Researcher: The target is the large ribosomal subunit protein eL30 from the Asgard group: MSLNQPIASAVSTGECKIGVKSSIDAIKTGKAKLVVIAANCPTDELEDIEQYAKLANIKVQKFEGTSWDLGEVVGKPFMVSAIAVIKPGDSKILKMV

The starting minibinder has 63 residues: MSPRLERYLRRLARRVRREAAKGEKTPEEIVADFRAALKLVESPREARESRRALDILAEILAQ

The two are predicted to dock like this:
Amino acid sequence: MSLNQPIASAVSTGECKIGVKSSIDAIKTGKAKLVVIAANCPTDELEDIEQYAKLANIKVQKFEGTSWDLGEVVGKPFMVSAIAVIKPGDSKILKMV
Amino acid sequence: MSPRLERYLRRLARRVRREAAKGEKTPEEIVADFRAALKLVESPREARESRRALDILAEILAQ
């Protein structure tokens, strides 16, 4: 139901990139397995990520919270609009999307 | 300030106070660490909004 714990687990036990630019770079270099996007991600940034993800056949998962909520989930004291999951670690997130 | 941001910052303030109660860092030192972390923020818009939010957090903690 909530993706909070699976996202937090992927960041803490796996390998993730935090930020729109870093997420796009992870898609372009073939490392990203999944990209998670905050609900209030600006339209232009969302469209850029979706374009690269489509070309690489990578799923873009909408997070049901704001960039503030996503930052809190991953333990950052700042807003986070996008996260690329490279290695899920202990997280089941890749099976849940 | 939006209600969502206010709720977030009040939760964050409670966490800061809880951490400070362990006695290793003051609330002010913890917020300073948060401000330093803003160097990792790629977007100028996100950096500005996050910095403004941390200023409000500092005000809440100083009450």

Where do they meet?

Modeller: The binder's first helix lies against target T66, W68, D69 and E72. Its second and third helices meet the target loop carrying P77, F78 and M79, while the binder loop between them reaches target G19, K21 and S22. All structures and binding effects here are computed estimates, untested by experiment.

Researcher: Does R11G disrupt the binder's association with the target?

Modeller: Yes, predicted association is severely disrupted. In the first helix, binder R11 forms salt bridges with target D69 and E72. Glycine cannot make these and may also loosen the helix, though no reliable pose emerges to show it.

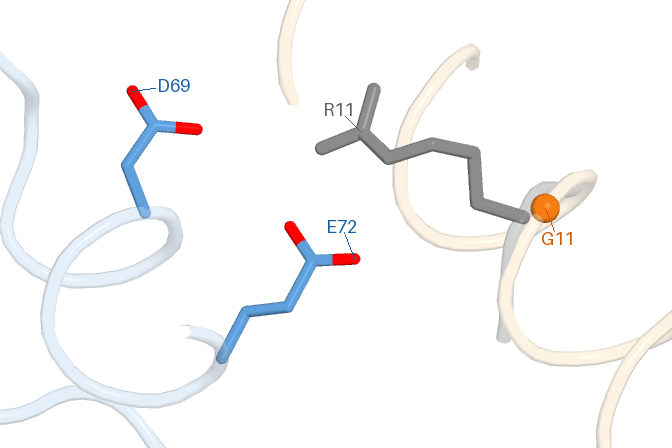
R11G laid onto the earlier design's pose, with the old side chain gray, the new residue orange and target D69 and E72 blue. Here and below, any dashes link polar atoms that lie close in one sampled model; the discussion ignores those that don't recur across predictions.

Researcher: How does R11A compare in affinity with the best design so far?

Modeller: It falls far short in the prediction, with no dependable pose. Alanine suits a helix, so the likelier problem in both designs is the loss of a polar side chain that reaches the target's acidic patch.

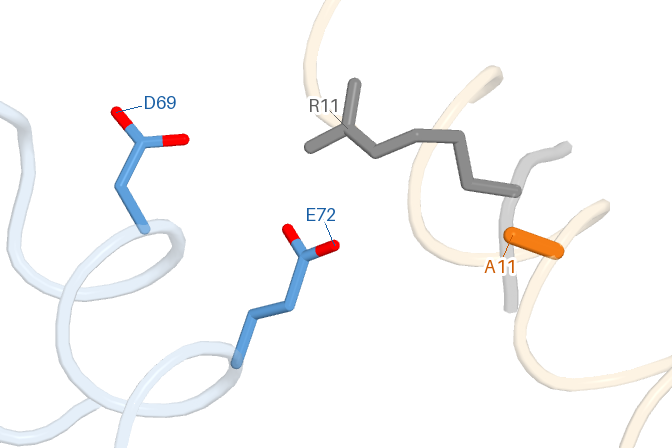
R11A beside target D69 and E72.

Researcher: Tell me what F34M does to affinity.

Modeller: It sharply lowers predicted affinity. Binder F34, in the second helix, rests against target P77. Aromatic rings pack well on proline, and flexible methionine may be a poor substitute for that flat face, but the variant's placement is uncertain.

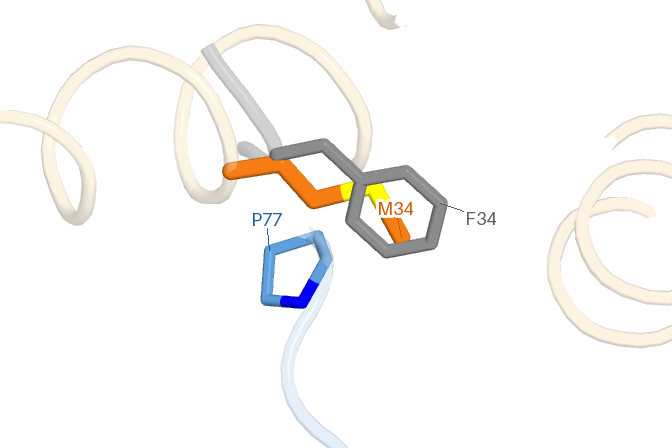
F34M beside target P77.

Researcher: Is S50V a favourable edit?

Modeller: No, it is predicted to be strongly unfavourable. In the third helix, binder S50 touches target F78 and hydrogen-bonds to the backbone of M79. Valine has no hydroxyl and adds branched bulk, either of which could explain why this design finds no convincing pose.

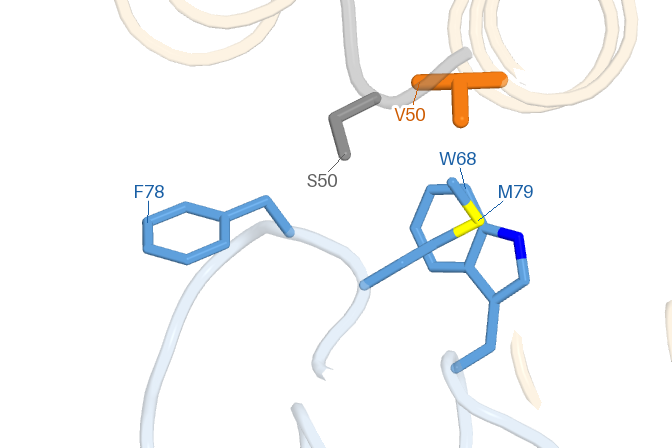
S50V among target W68, F78 and M79.

Researcher: Is binding lost with Y8F?

Modeller: No, predicted binding improves. Binder Y8, in the first helix, lies against target W68 and E72; phenylalanine keeps both contacts and adds P77. Without the hydroxyl, the ring probably settles more easily against this largely nonpolar surface. Y8F is carried forward.

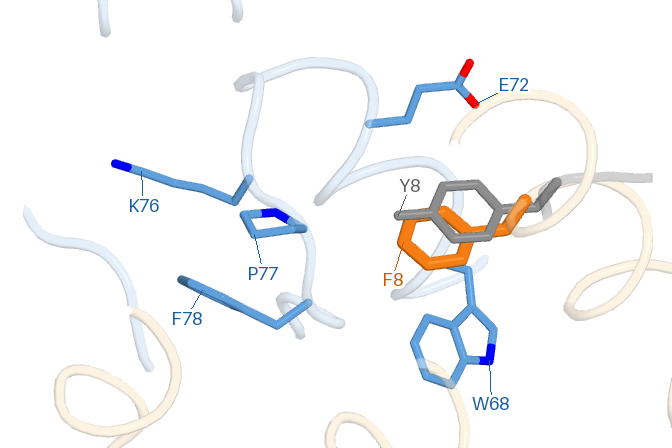
Y8F among target W68, E72, K76, P77 and F78.

Researcher: Does adding V41I leave binding better or worse?

Modeller: Far worse, as modelled. V41 sits in the binder loop against target F78. Isoleucine is just one carbon larger, which suggests little spare room, although there is no trustworthy pose to confirm crowding.

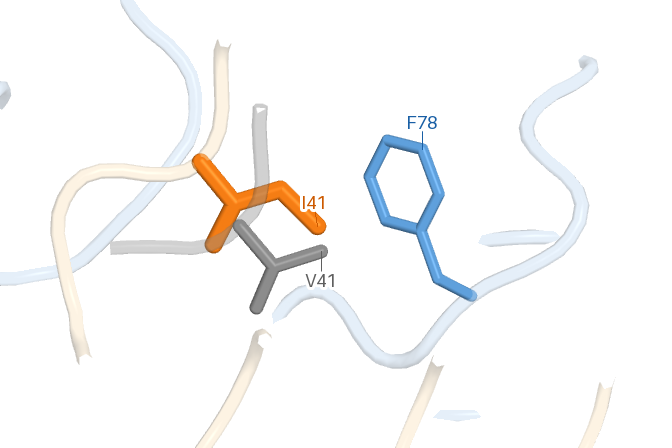
V41I beside target F78.

Researcher: With Y8F in place, does S50V disrupt association?

Modeller: Yes, computed association is again badly disrupted, and the pose is unresolved. The edit in the first helix apparently cannot make up for losing a small side chain that bonds to the backbone of target M79.

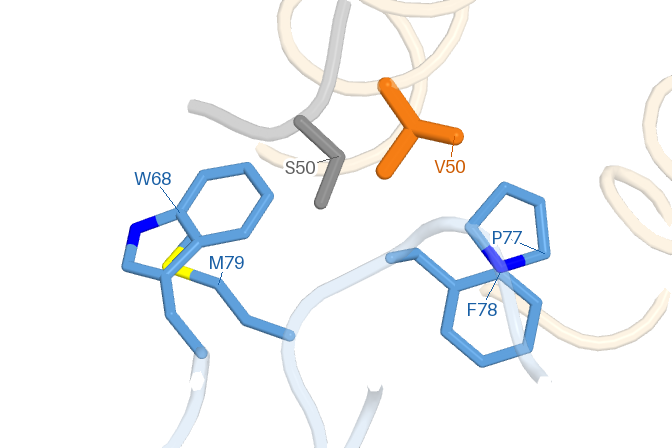
S50V among target W68, P77, F78 and M79.

Researcher: How does L5Y compare with the best design so far?

Modeller: Its predicted affinity falls far short. Like leucine, tyrosine at this first-helix position touches target W68, but its neighbours rearrange. Binder F8 trades target W68 and P77 for K76, and binder R4 leaves target T66 for a salt bridge with E72. The larger ring may be displacing F8, at a cost that a new contact between binder A37 and target F78 does not repay.

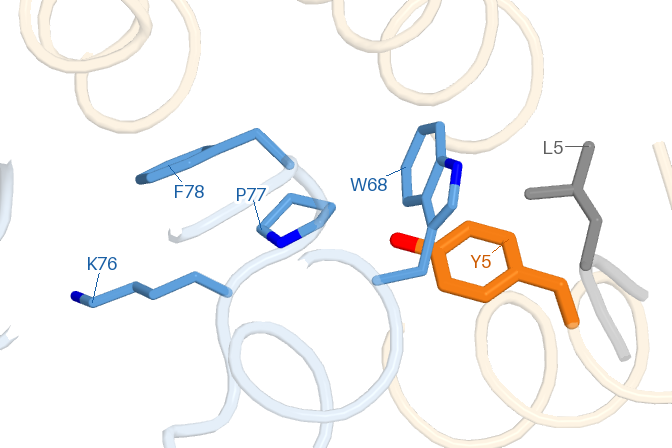
L5Y with the old binder laid onto the new pose, near target W68, K76, P77 and F78.

Researcher: What does E42Y do to affinity?

Modeller: It greatly lowers expected affinity. From the binder loop, E42 hydrogen-bonds to the backbone of target K21 and S22 and to the S22 side chain. A carboxylate can accept several such bonds at once, which bulky tyrosine probably cannot reproduce. The variant cannot be placed with confidence.

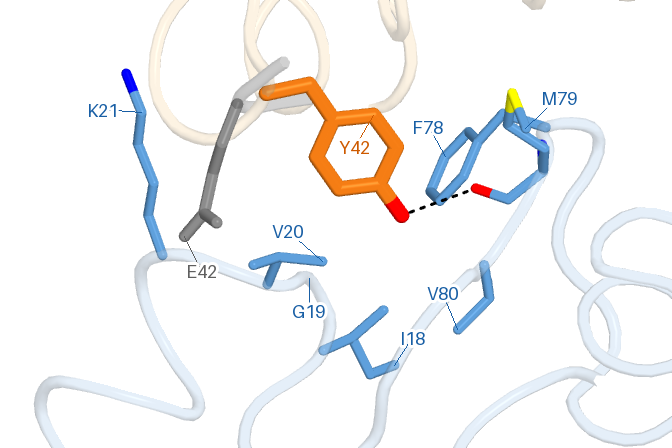
E42Y near target I18, G19, V20, K21 and F78.

Researcher: Is E46Y favourable for binding?

Modeller: No, it is predicted to be unfavourable. Binder E46, in the third helix, touches target M79 and bonds to both the side chain and backbone of S81, close to the like charge of target E45. Tyrosine removes that repulsion and reaches target P42, but loses the backbone bond. The binder also shifts, with its F8 leaving target W68 and P77, which may outweigh the local gains.

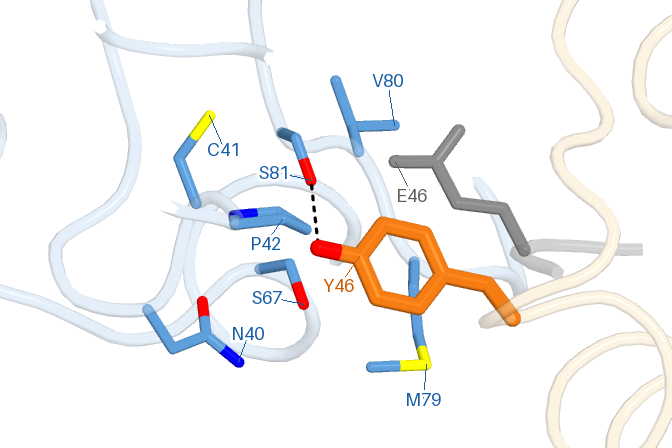
E46Y near target P42, M79, V80 and S81.

Researcher: Is binding lost with E42D?

Modeller: No, it is preserved in the model. Aspartate gives up some packing against target S22 but keeps the hydrogen bonds to K21 and S22, and binder R45 gains one to target S81. The carboxylate seems to matter more than chain length. With no clear gain, the binder keeps E42.

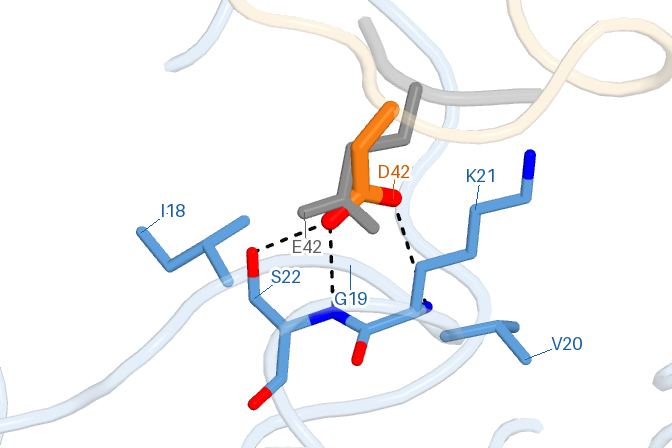
E42D beside target G19, V20, K21 and S22.

Researcher: Tell me whether V41M makes binding better or worse.

Modeller: Much worse, by prediction, and without a credible pose. Methionine is nonpolar like valine, but longer and unbranched. Together with the isoleucine result, this suggests that the spot beside target F78 needs a compact side chain.

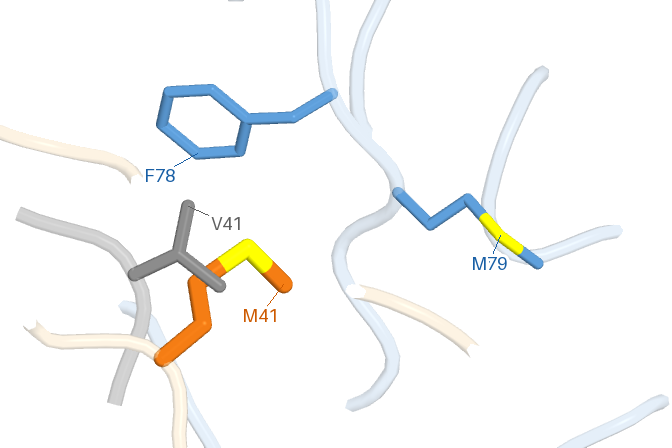
V41M beside target F78 and M79.

Researcher: Does R45Q disrupt association?

Modeller: Yes, modelled association is heavily disrupted. Binder R45, in the third helix, lies against target P42 and forms a salt bridge with target E45. Shorter, neutral glutamine cannot pair charges and may leave binder E46's repulsion from that glutamate unbalanced. The variant's own contacts are too uncertain to read.

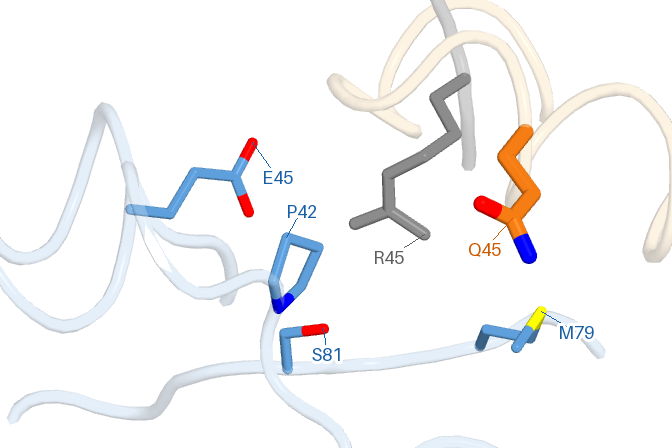
R45Q among target P42, E45, M79 and S81.

Researcher: How does A37M compare with the best design so far?

Modeller: It outperforms it by a wide margin in predicted affinity. Binder A37, in the second helix, only grazes target P77 and F78, whereas methionine packs against both. The longer side chain probably fills a gap and buries more nonpolar surface. A37M is carried forward with Y8F.

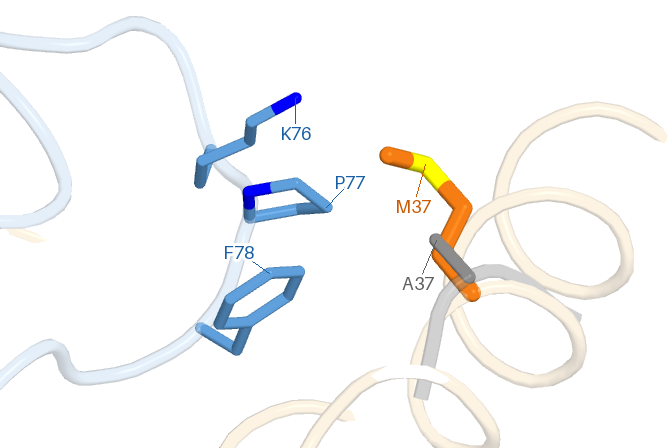
A37M beside target K76, P77 and F78.

Researcher: Tell me what L38G does to affinity.

Modeller: It lowers computed affinity steeply. Binder L38, also in the second helix, covers target F78, which glycine scarcely reaches. The pose moves: binder F8 loses target W68, and binder R7 loses a salt bridge with target D69. Lost packing and a more flexible helix could both contribute.

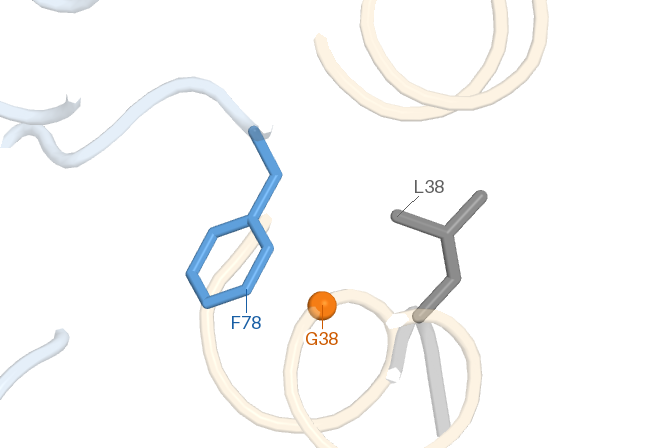
L38G beside target F78.

Researcher: Is R4S a favourable edit?

Modeller: Yes, it is predicted to be favourable. Binder R4, early in the first helix, touches target T66 and at this stage pairs with D69. Serine gives up that salt bridge but hydrogen-bonds to T66. Further along, binder F8 gains contact with target F78, binder R11 packs against target E72, and binder R15 bonds to the backbone of target G75. The small residue may let the whole helix seat better. R4S joins Y8F/A37M.

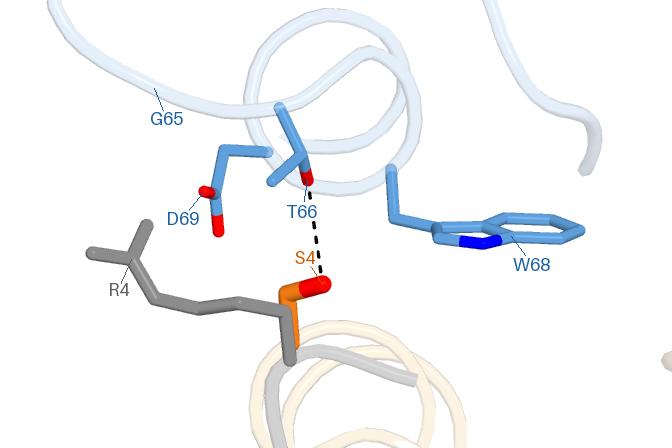
R4S among target G65, T66, W68 and D69.

Researcher: Is binding lost with E46Q?

Modeller: No, predicted binding holds about level. Glutamine keeps the contact with target M79 and the bond to the S81 side chain, and removes the repulsion from target E45. However, the S81 backbone bond goes, and binder R45 loses target P42 and E45. These effects may cancel, and the binder keeps E46.

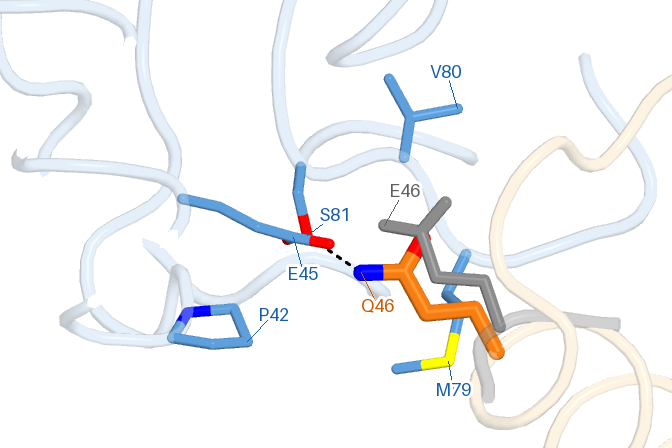
E46Q among target P42, E45, M79 and S81.

Researcher: Does R11H leave binding better or worse?

Modeller: Neither; modelled binding looks about equal. By now binder R11 pairs only with target E72, while binder R7 serves target D69. Histidine still lies against E72 and replaces the salt bridge with a hydrogen bond. A polar contact, which glycine and alanine side chains cannot offer, seems sufficient here, though those edits belong to a different background. R11 stays.

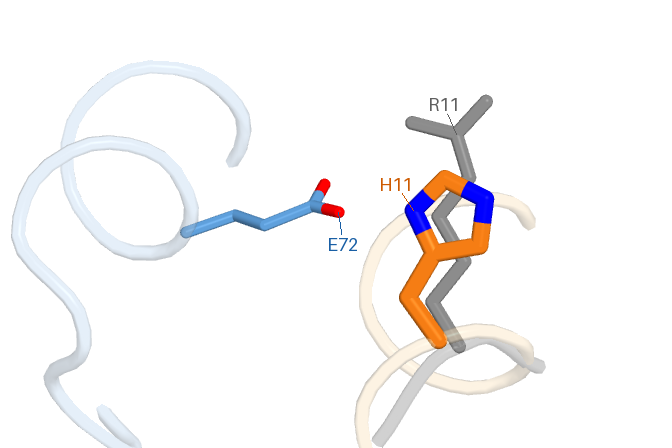
R11H beside target E72.

Researcher: Does E49Q disrupt association?

Modeller: No, predicted association is essentially unaffected. Binder E49, in the third helix, rests on target M79, and similarly shaped glutamine does too, so the charge appears dispensable. The edit is not carried forward.

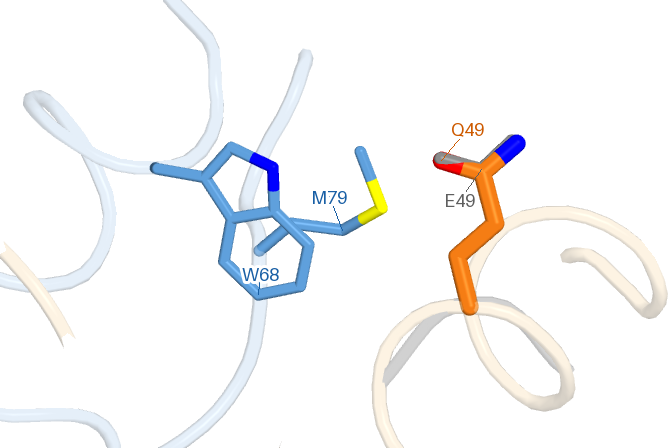
E49Q near target W68 and M79.

Researcher: Which design is best overall?

Modeller: R4S/Y8F/A37M, which has a confidently modelled interface and is predicted to bind far better than the start: MSPSLERFLRRLARRVRREAAKGEKTPEEIVADFRAMLKLVESPREARESRRALDILAEILAQ

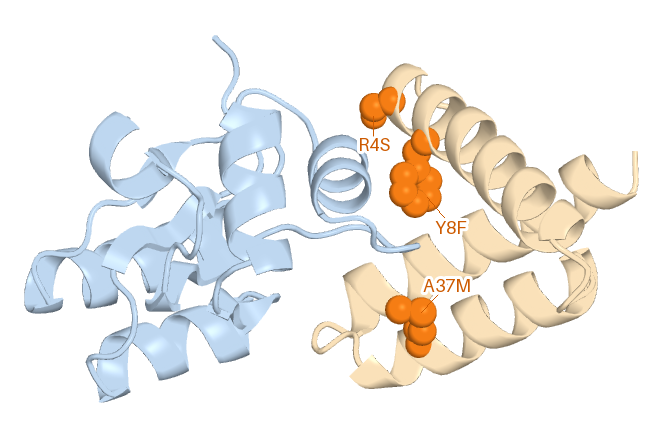
The whole final complex, with the target pale blue, the binder pale orange and the side chains of binder S4, F8 and M37 as orange spheres.

Researcher: What does this target want from a binder?

Modeller: The predictions favour nonpolar cover over target W68, P77 and F78. On the binder, that means phenylalanines at 8 and 34, leucines at 5 and 38, a long methionine at 37 and a compact valine at 41.

Around that core, they favour well-placed polar groups: serine at binder position 4 for target T66, serine at 50 for the backbone of target M79, a carboxylate at 42 for target K21 and S22, and arginine at 45 for target E45. In the final design, binder position 11 can meet target E72 with arginine or histidine, and positions 46 and 49 each tolerate glutamine.

They argue against extra bulk at binder positions 5 and 41, tyrosine at 42 or 46, valine at 50, and stripping the side chain from 11 or 38. Replacing the ring at 34 with methionine, or the positive charge at 45 with glutamine, is also expected to weaken binding greatly.